Client: What surface of the target does this binder cover?

Consultant: It covers an exposed strand, a neighboring helix and the loops around them, on a putative merR-family transcriptional regulator from Streptomyces, or possibly one domain of it. The 63-residue minibinder pairs a strand with the target's strand and lays its first helix alongside. All structures and binding changes here are computed predictions, not laboratory measurements.

Client: Here is the target: MTTVSAARHRAGGSPRGGTSRPGPDERIAQVVAEALGSARTVLDPDALPGLGTTRLPFGDGRFDAAMMLCNAPGVPDALSRLGELRRVTRGPVVVLATDPSRVRSFWLDRYAPEVLAVEARRHPPIADLTAVLGGSAEVRSVPVPLDCTDTFDEAYYGRPEKLLDPSARQAGSAWSFVDDRVREEFDTTLRRELRSGEWDERFGHLRRRPVYEGSLVIVRAVP

And the starting binder: MDLEIVGAGEYGQRYFAVNLLYRFKKGEISAEEVEKILKKLFKDSPKLYKYFRKKFEEIKKKK

Structure prediction before any mutation:
């Protein structure tokens, strides 16, 4: 649920996360900046047409680095897109991705397990990303700050009340692919357990945790 | 050669701006380069330009 929810770029006028500030969460963006290193020319194919099998309109090695900030669930041929990023890039390819093997460890699994099951199915395994990119690949967890200004589900790891606001659950996210009953049960159960203190008994330590290392990862692959 | 991002929508442009400021903080690019690139990058986005300009000025004060 990383860049798709945070990167409402495909939809344009996407839902807001309830608070409105210019700019990204700079602490997550700094991780990406560090991975890009000293690259002078950077490709971000997000606004380019031709996902799927369409070859990117660039020659081999055109860019110093490339990044993919939207590992959007349901984007066909995402691995083909990464192969093209590798071809056109002579240096690092940096992917801000969701690791599907870590998605179901989030406390939301207690309240909306179907949402997390959908989320996990929508992302390729990290090994598939590194296999397509080849070369020397590093995978690191990206720490999500407690007061994260992005709008993906784990951004609210220590602020469960925020996730009850429908605007925090963005169009095109895994929430859009579950029945209304799942959303209603999530709302009812989480509200009840916040009132009773049961959420805080189980997960209240997260309210004081300055960062969360969940499913958000960065892949950096150099040829 | 100038720093450049190709193909980005607004979200990617914001990430690139953070990269510029990070490199400026590290002394890898000059204040003049940052000013030039921020103006180009956010030519049509005055609110984003103002936001990143403010961040840039904060970093300059610490140097």
């Amino acid at each position: 649920m990383t860049t798709v929810s945070a990167a409402r770029h495909r939809a344009g006028g996407s839902p807001r996360g309830g608070t409105s500030r210019p700019g990204p969460d700079e602490r997550i963006a700094q991780v990406v900046a560090e991975a890009l290193g000293s690259a002078r020319t950077v490709l971000d194919p997000d606004a380019l047409p031709g996902l799927g099998t369409t070859r990117l309109p660039f020659g081999d090695g055109r860019f110093d680095a490339a990044m993919m900030l939207c590992n959007a669930p349901g984007v066909p041929d995402a691995l083909s897109r990464l192969g093209e990023l590798r071809r056109v890039t002579r240096g690092p390819v940096v992917v801000l991705a969701t690791d599907p093997s870590r998605v179901r460890s989030f406390w939301l699994d207690r309240y909306a397990p179907e949402v997390l099951a959908v989320e996990a199915r929508r992302h390729p395994p990290i090994a598939d990303l590194t296999a397509v990119l080849g070369g020397s690949a590093e995978v690191r967890s990206v720490p999500v700050p407690l007061d994260c200004t992005d709008t993906f589900d784990e951004a609210y790891y220590g602020r469960p009340e925020k996730l009850l606001d429908p605007s925090a659950r963005q169009a095109g996210s895994a929430w859009s692919f579950v029945d209304d009953r799942v959303r209603e049960e999530f709302d009812t159960t989480l509200r009840r357990e916040l009132r009773s203190g049961e959420w805080d008994e189980r997960f209240g330590h997260l309210r004081r945790r300055p960062v969360y290392e969940g499913s958000l990862v960065i892949v950096r692959a150099v040829p | 050669m100038d720093l450049e991002i190709v193909g980005a929508g607004e979200y990617g442009q914001r990430y690139f701006a953070v990269n510029l400021l990070y490199r400026f903080k590290k002394g890898e690019i000059s204040a003049e380069e940052v000013e030039k690139i921020l103006k180009k990058l956010f030519k049509d986005s005055p609110k984003l330009y103002k936001y990143f300009r403010k961040k840039f000025e904060e970093i300059k004060k610490k140097k």

Each variant is compared with the parent sequence, the best design so far. What happens with V to E at position 6, A to Q at position 8 and G to A at position 9?

Consultant: They are expected to hurt badly. Binder V6 and A8 normally hydrogen-bond to the target's backbone, with V6 resting against target L43, F58 and F63, while G9 makes little contact. The variant has no reliable placement. A charge in that hydrophobic patch is a plausible cause, but the mutations aren't separated.

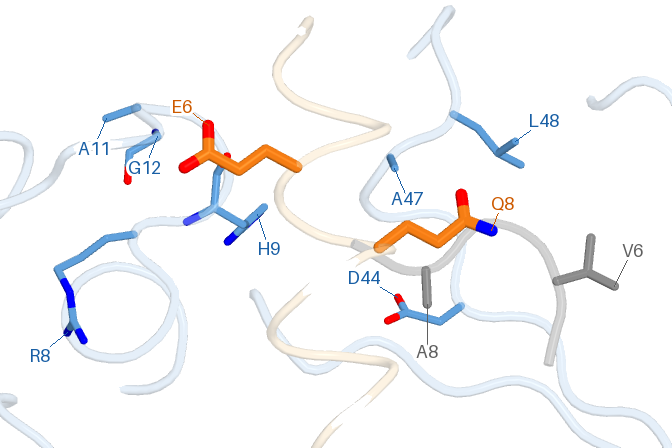
V to E at position 6 and A to Q at position 8, overlaid on the parent's pose near target D44, A47 and L48, with old side chains gray, new ones orange and target residues blue. These views use one predicted model apiece and draw its polar contacts as dashes; a bond that most other predictions lack is treated as absent in the text.

Client: And G to I at position 7?

Consultant: Predicted binding diminishes sharply. Binder G7 sits in a loop, bonded to the backbone of target A47. I7 instead pairs with target V42 and D44 and meets L43, L48, F58 and F63, much as binder V6 did. Binder E4 loses its backbone pairing, suggesting that isoleucine pulls the strand out of register.

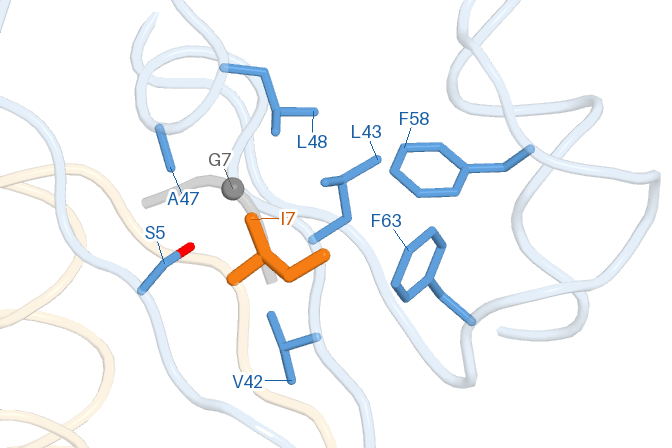
G to I at position 7, with target V42, L43, A47, F58 and F63.

Client: What about E to Q at position 4, Y to F at position 11 and N to D at position 19?

Consultant: That set is expected to hurt greatly. In the parent, binder E4 forms a salt bridge with target R62, N19 bonds to the backbone of target A33, and Y11 grazes target L69 and D150. The variant finds no dependable docking position, so the blame can't be assigned.

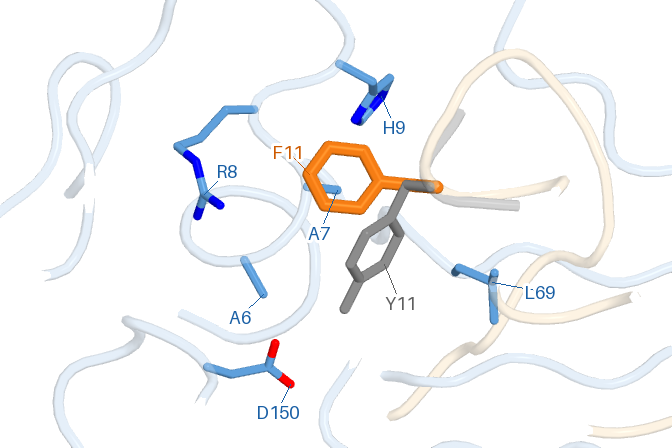
Y to F at position 11, overlaid on the parent's pose near target L69 and D150.

Client: Suppose we take Y to S at position 11, G to Y at position 12 and Y to F at position 15?

Consultant: Binding is predicted to diminish steeply, and no convincing complex forms. All lie in the binder's first helix, where G12 sits near target D44, M67 and L69. A tyrosine might not fit there, though that mutation isn't isolated.

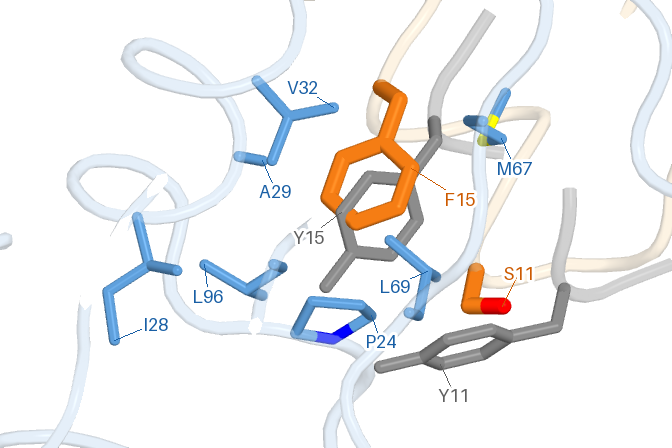
Y to F at position 15 and Y to S at position 11, with target P24, V32 and L69.

Client: And Y to F at position 15 alone?

Consultant: Expected binding is about unchanged. Either ring nestles among target P24, A29, V32, L69 and L96, so the hydroxyl seems dispensable. That points toward positions 11 and 12 in the previous variant. The parent sequence keeps tyrosine.

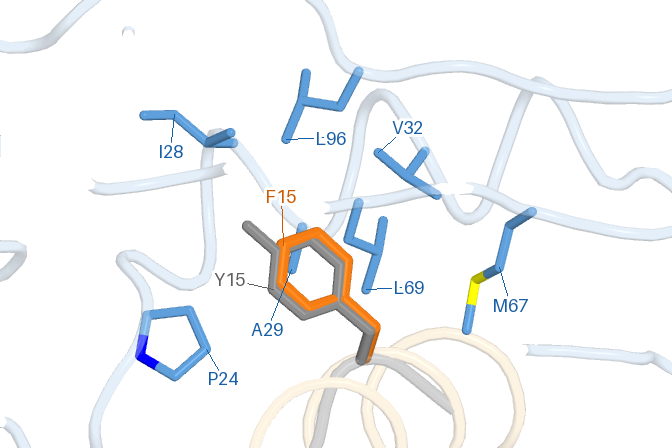
Y to F at position 15, with target P24, A29, V32, L69 and L96.

Client: How about G to A at position 9, V to A at position 18 and F to N at position 52?

Consultant: Together they are expected to hurt. Binder A9 gains contact with target D46, but shortening helix residue 18 loosens its fit against target A29. Binder position 52 makes no lasting target contact either way. Lost hydrophobic bulk may outweigh the gain.

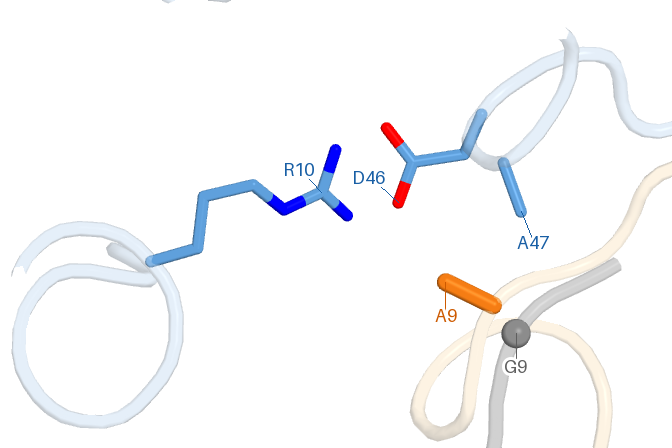
G to A at position 9, with target D46 and A47.

Client: What does E to D at position 4 do?

Consultant: It is predicted to diminish binding. The strand's backbone bonds to target R40 and V42 survive, but the salt bridge to R62 disappears. Aspartate has the same charge and is one carbon shorter, so reach probably matters.

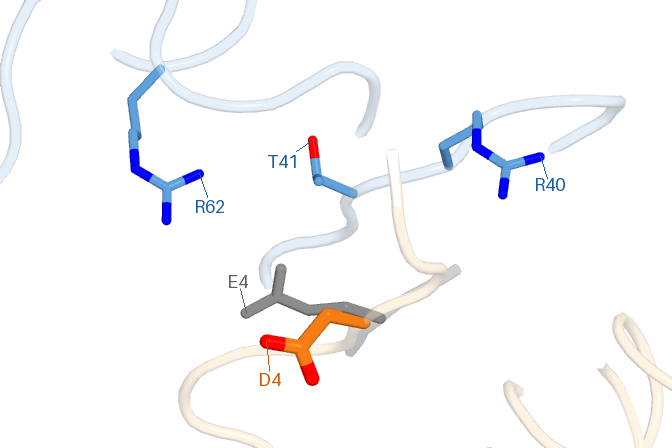
E to D at position 4, with target R40, T41 and R62.

Client: And I to T at position 5?

Consultant: This is expected to hurt severely. Binder I5 lies against target V42 and D44, and threonine trades that packing for a hydrogen bond to the V42 backbone. Both residues suit strands, so the likely cost is lost nonpolar surface.

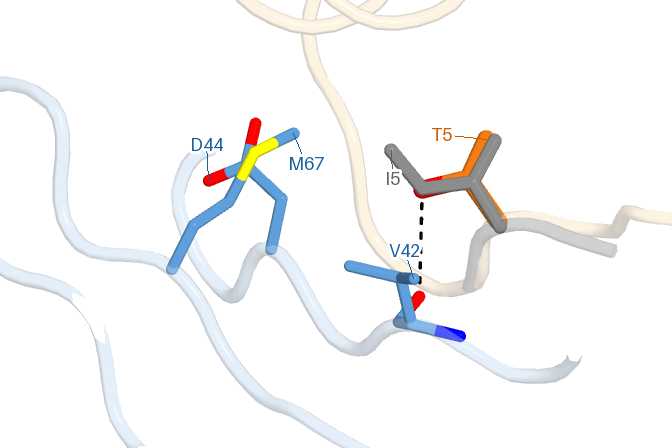
I to T at position 5, with target V42, D44 and M67.

Client: What about F to V at position 52?

Consultant: Predicted binding diminishes. Neither residue, in the binder's third helix, touches the target consistently, so the contacts don't explain it. Phenylalanine may support the binder's own fold.

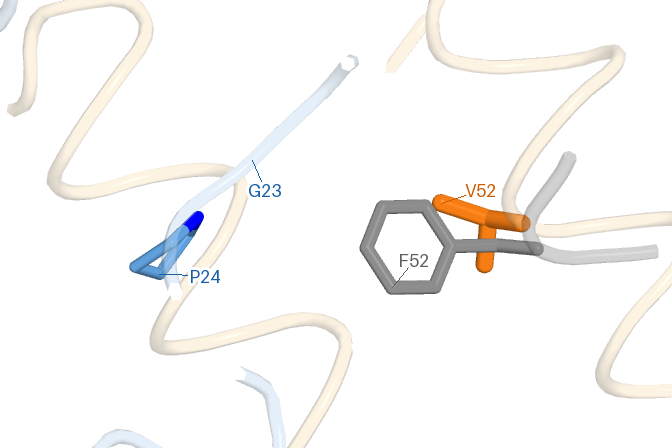
F to V at position 52, with target G23 and P24.

Client: How does R to Y at position 23 fare?

Consultant: It is expected to hurt. From the first helix, binder R23 bonds to the backbone of target G37 and A39 and leans on S38. Tyrosine only brushes that loop, the binder shifts, and its F16 and N19 lose contacts. A rigid ring may fit poorly here.

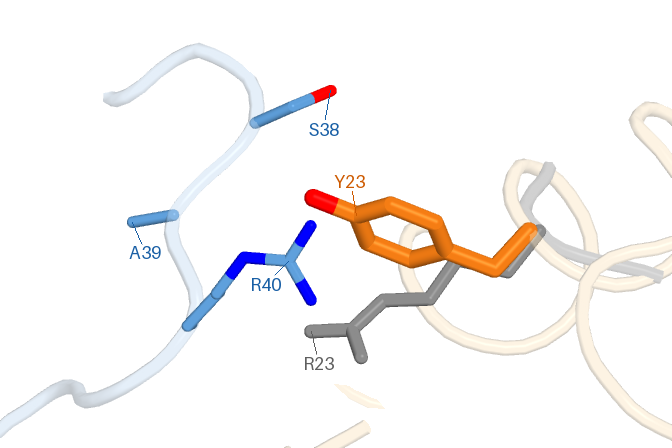
R to Y at position 23, with the parent overlaid on the new pose near target S38, A39 and R40.

Client: And N to H at position 19?

Consultant: That is predicted to boost binding, and the variant becomes the parent sequence. Histidine gives up asparagine's hydrogen bond to target A33 but lies against both A33 and L36, so broader coverage of the target helix probably pays. Binder Y11 also gains a bond to target D150, but that appears in unimproved variants too.

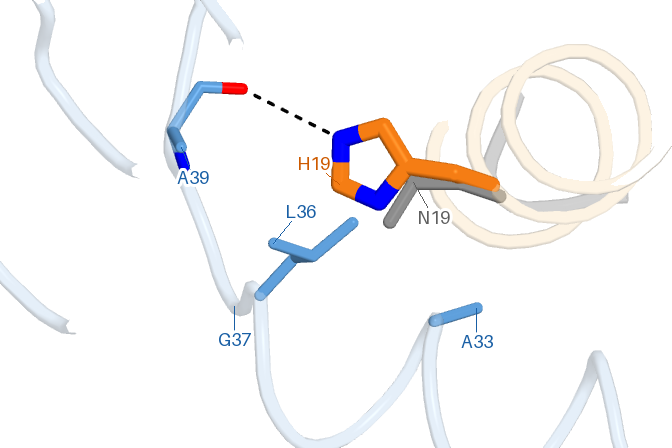
N to H at position 19, with target A33 and L36.

Client: What about M to G at position 1, D to P at position 2 and R to M at position 23?

Consultant: They are expected to help, and all carry forward. Binder G1 keeps a backbone bond to target R40 but loses packing on T41, while P2 hydrogen-bonds to target T41, which D2 hardly reached. Binder M23 drops arginine's hydrogen bonds but stays against target S38 and removes a positive charge near R40. Binder E28 gains a bond to target S38. Longer strand pairing and less repulsion may both contribute.

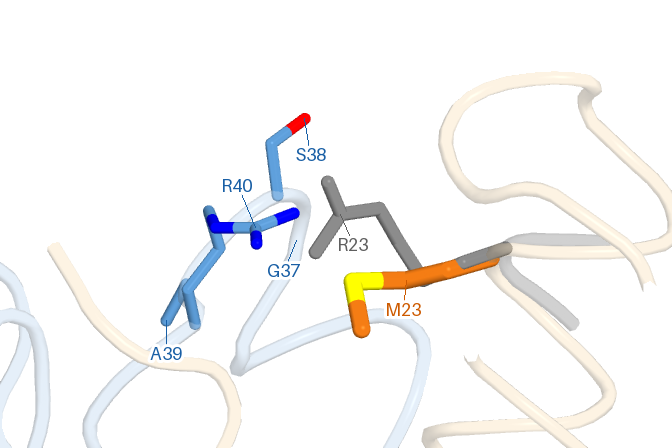
R to M at position 23, with target S38, A39 and R40.

Client: On this parent, what does Y to F at position 15 do?

Consultant: Predicted binding stays roughly level, so tyrosine remains. Both rings fill the same hydrophobic pocket, here including target M67.

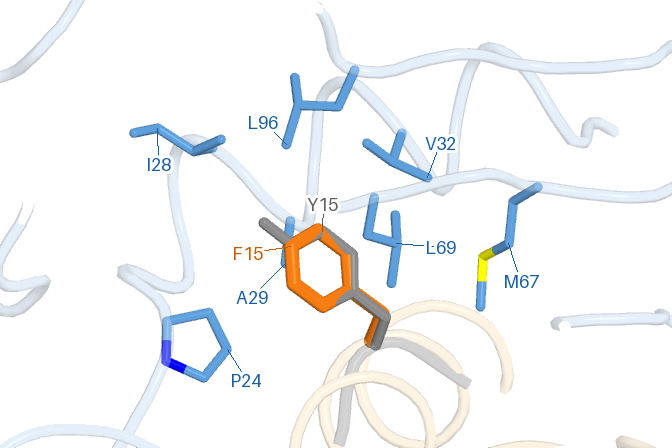
Y to F at position 15, with target P24, V32, M67 and L96.

Client: And V to L at position 6, V to R at position 18 and Y to V at position 51?

Consultant: The combination is predicted to diminish binding. Binder R18 gains a salt bridge to target E26 and a hydrogen bond to Q30. However, binder L6 loses target L43, and V51 loses tyrosine's hydrogen bond and packing with target E26. The new polar contacts apparently don't compensate.

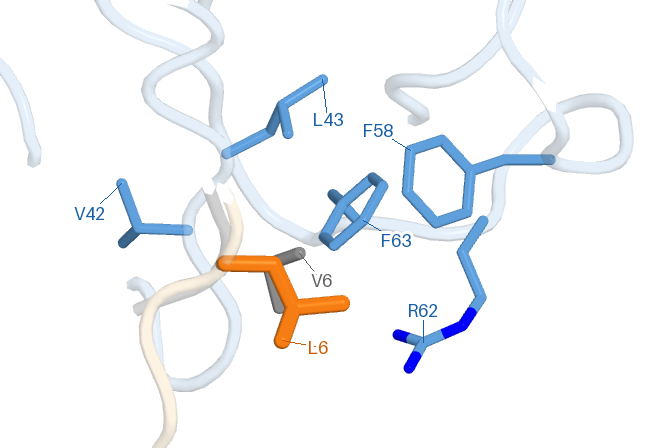
V to L at position 6, with target L43, F58 and F63.

Client: How about L to Y at position 48?

Consultant: Little difference is expected, and leucine stays. Binder L48 has no persistent target contact in this parent, and tyrosine merely skims target R21, P22 and G23, which suggests a peripheral position.

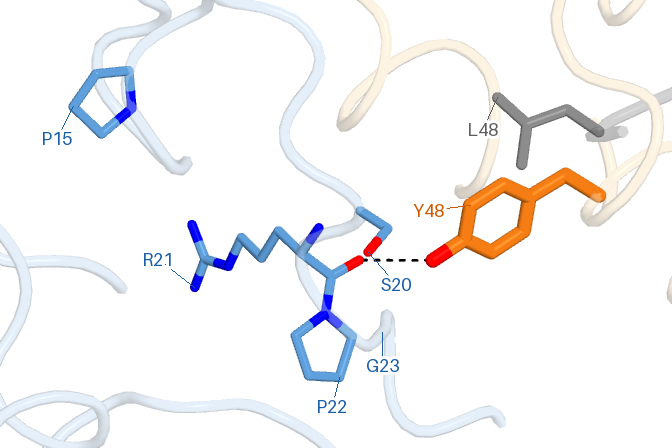
L to Y at position 48, with target R21, P22 and G23.

Client: What about E to F at position 4, A to V at position 8 and Y to L at position 15?

Consultant: They are expected to hurt a great deal. The binder shifts: its F4 loses the pairing with target R40 and V42 and the bridge to R62, its V8 loses target D44, and its L15 no longer reaches target L96. Disrupted strand pairing is a likely cause, though no single mutation can be blamed.

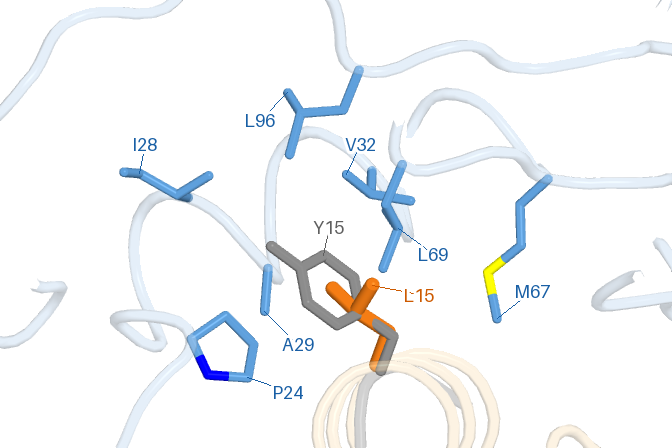
Y to L at position 15, with target P24, V32, L69 and L96.

Client: Which design comes out best overall?

Consultant: The one carrying G1, P2, H19 and M23, which is predicted to bind far better than the start: GPLEIVGAGEYGQRYFAVHLLYMFKKGEISAEEVEKILKKLFKDSPKLYKYFRKKFEEIKKKK

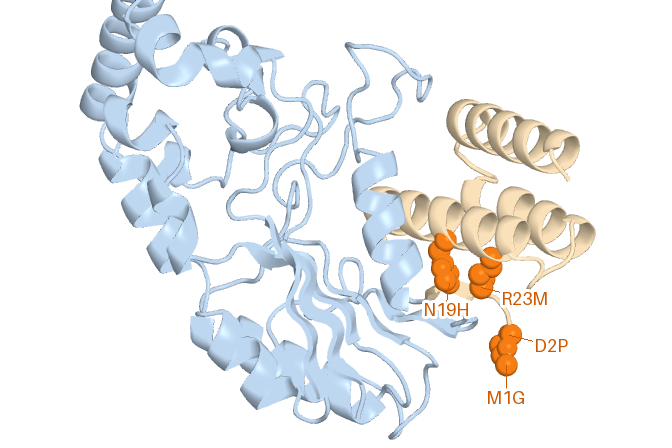
The final complex, with the target pale blue, the binder pale orange and side chains that differ from the start as orange spheres.

Client: So what does this target want from a binder?

Consultant: The predictions favor a strand paired in register with target R40 through D44. On the binder, that goes with glutamate at 4 to reach target R62, hydrophobic isoleucine at 5, valine at 6 for target L43, F58 and F63, and small residues at 7 and 8.

Along the binder's first helix, they favor an aromatic ring at 15 and histidine at 19 against target A33 and L36. Flexible, neutral M23 is favored together with G1 and P2. The best design also keeps Y51 and K55 facing target E26, and F52 despite its lack of steady contact.

They argue against shortening position 4, making 5 polar, enlarging 7, putting a ring at 23 or shrinking 52. Less certainly, they disfavor charge at 6 and bulk at 12.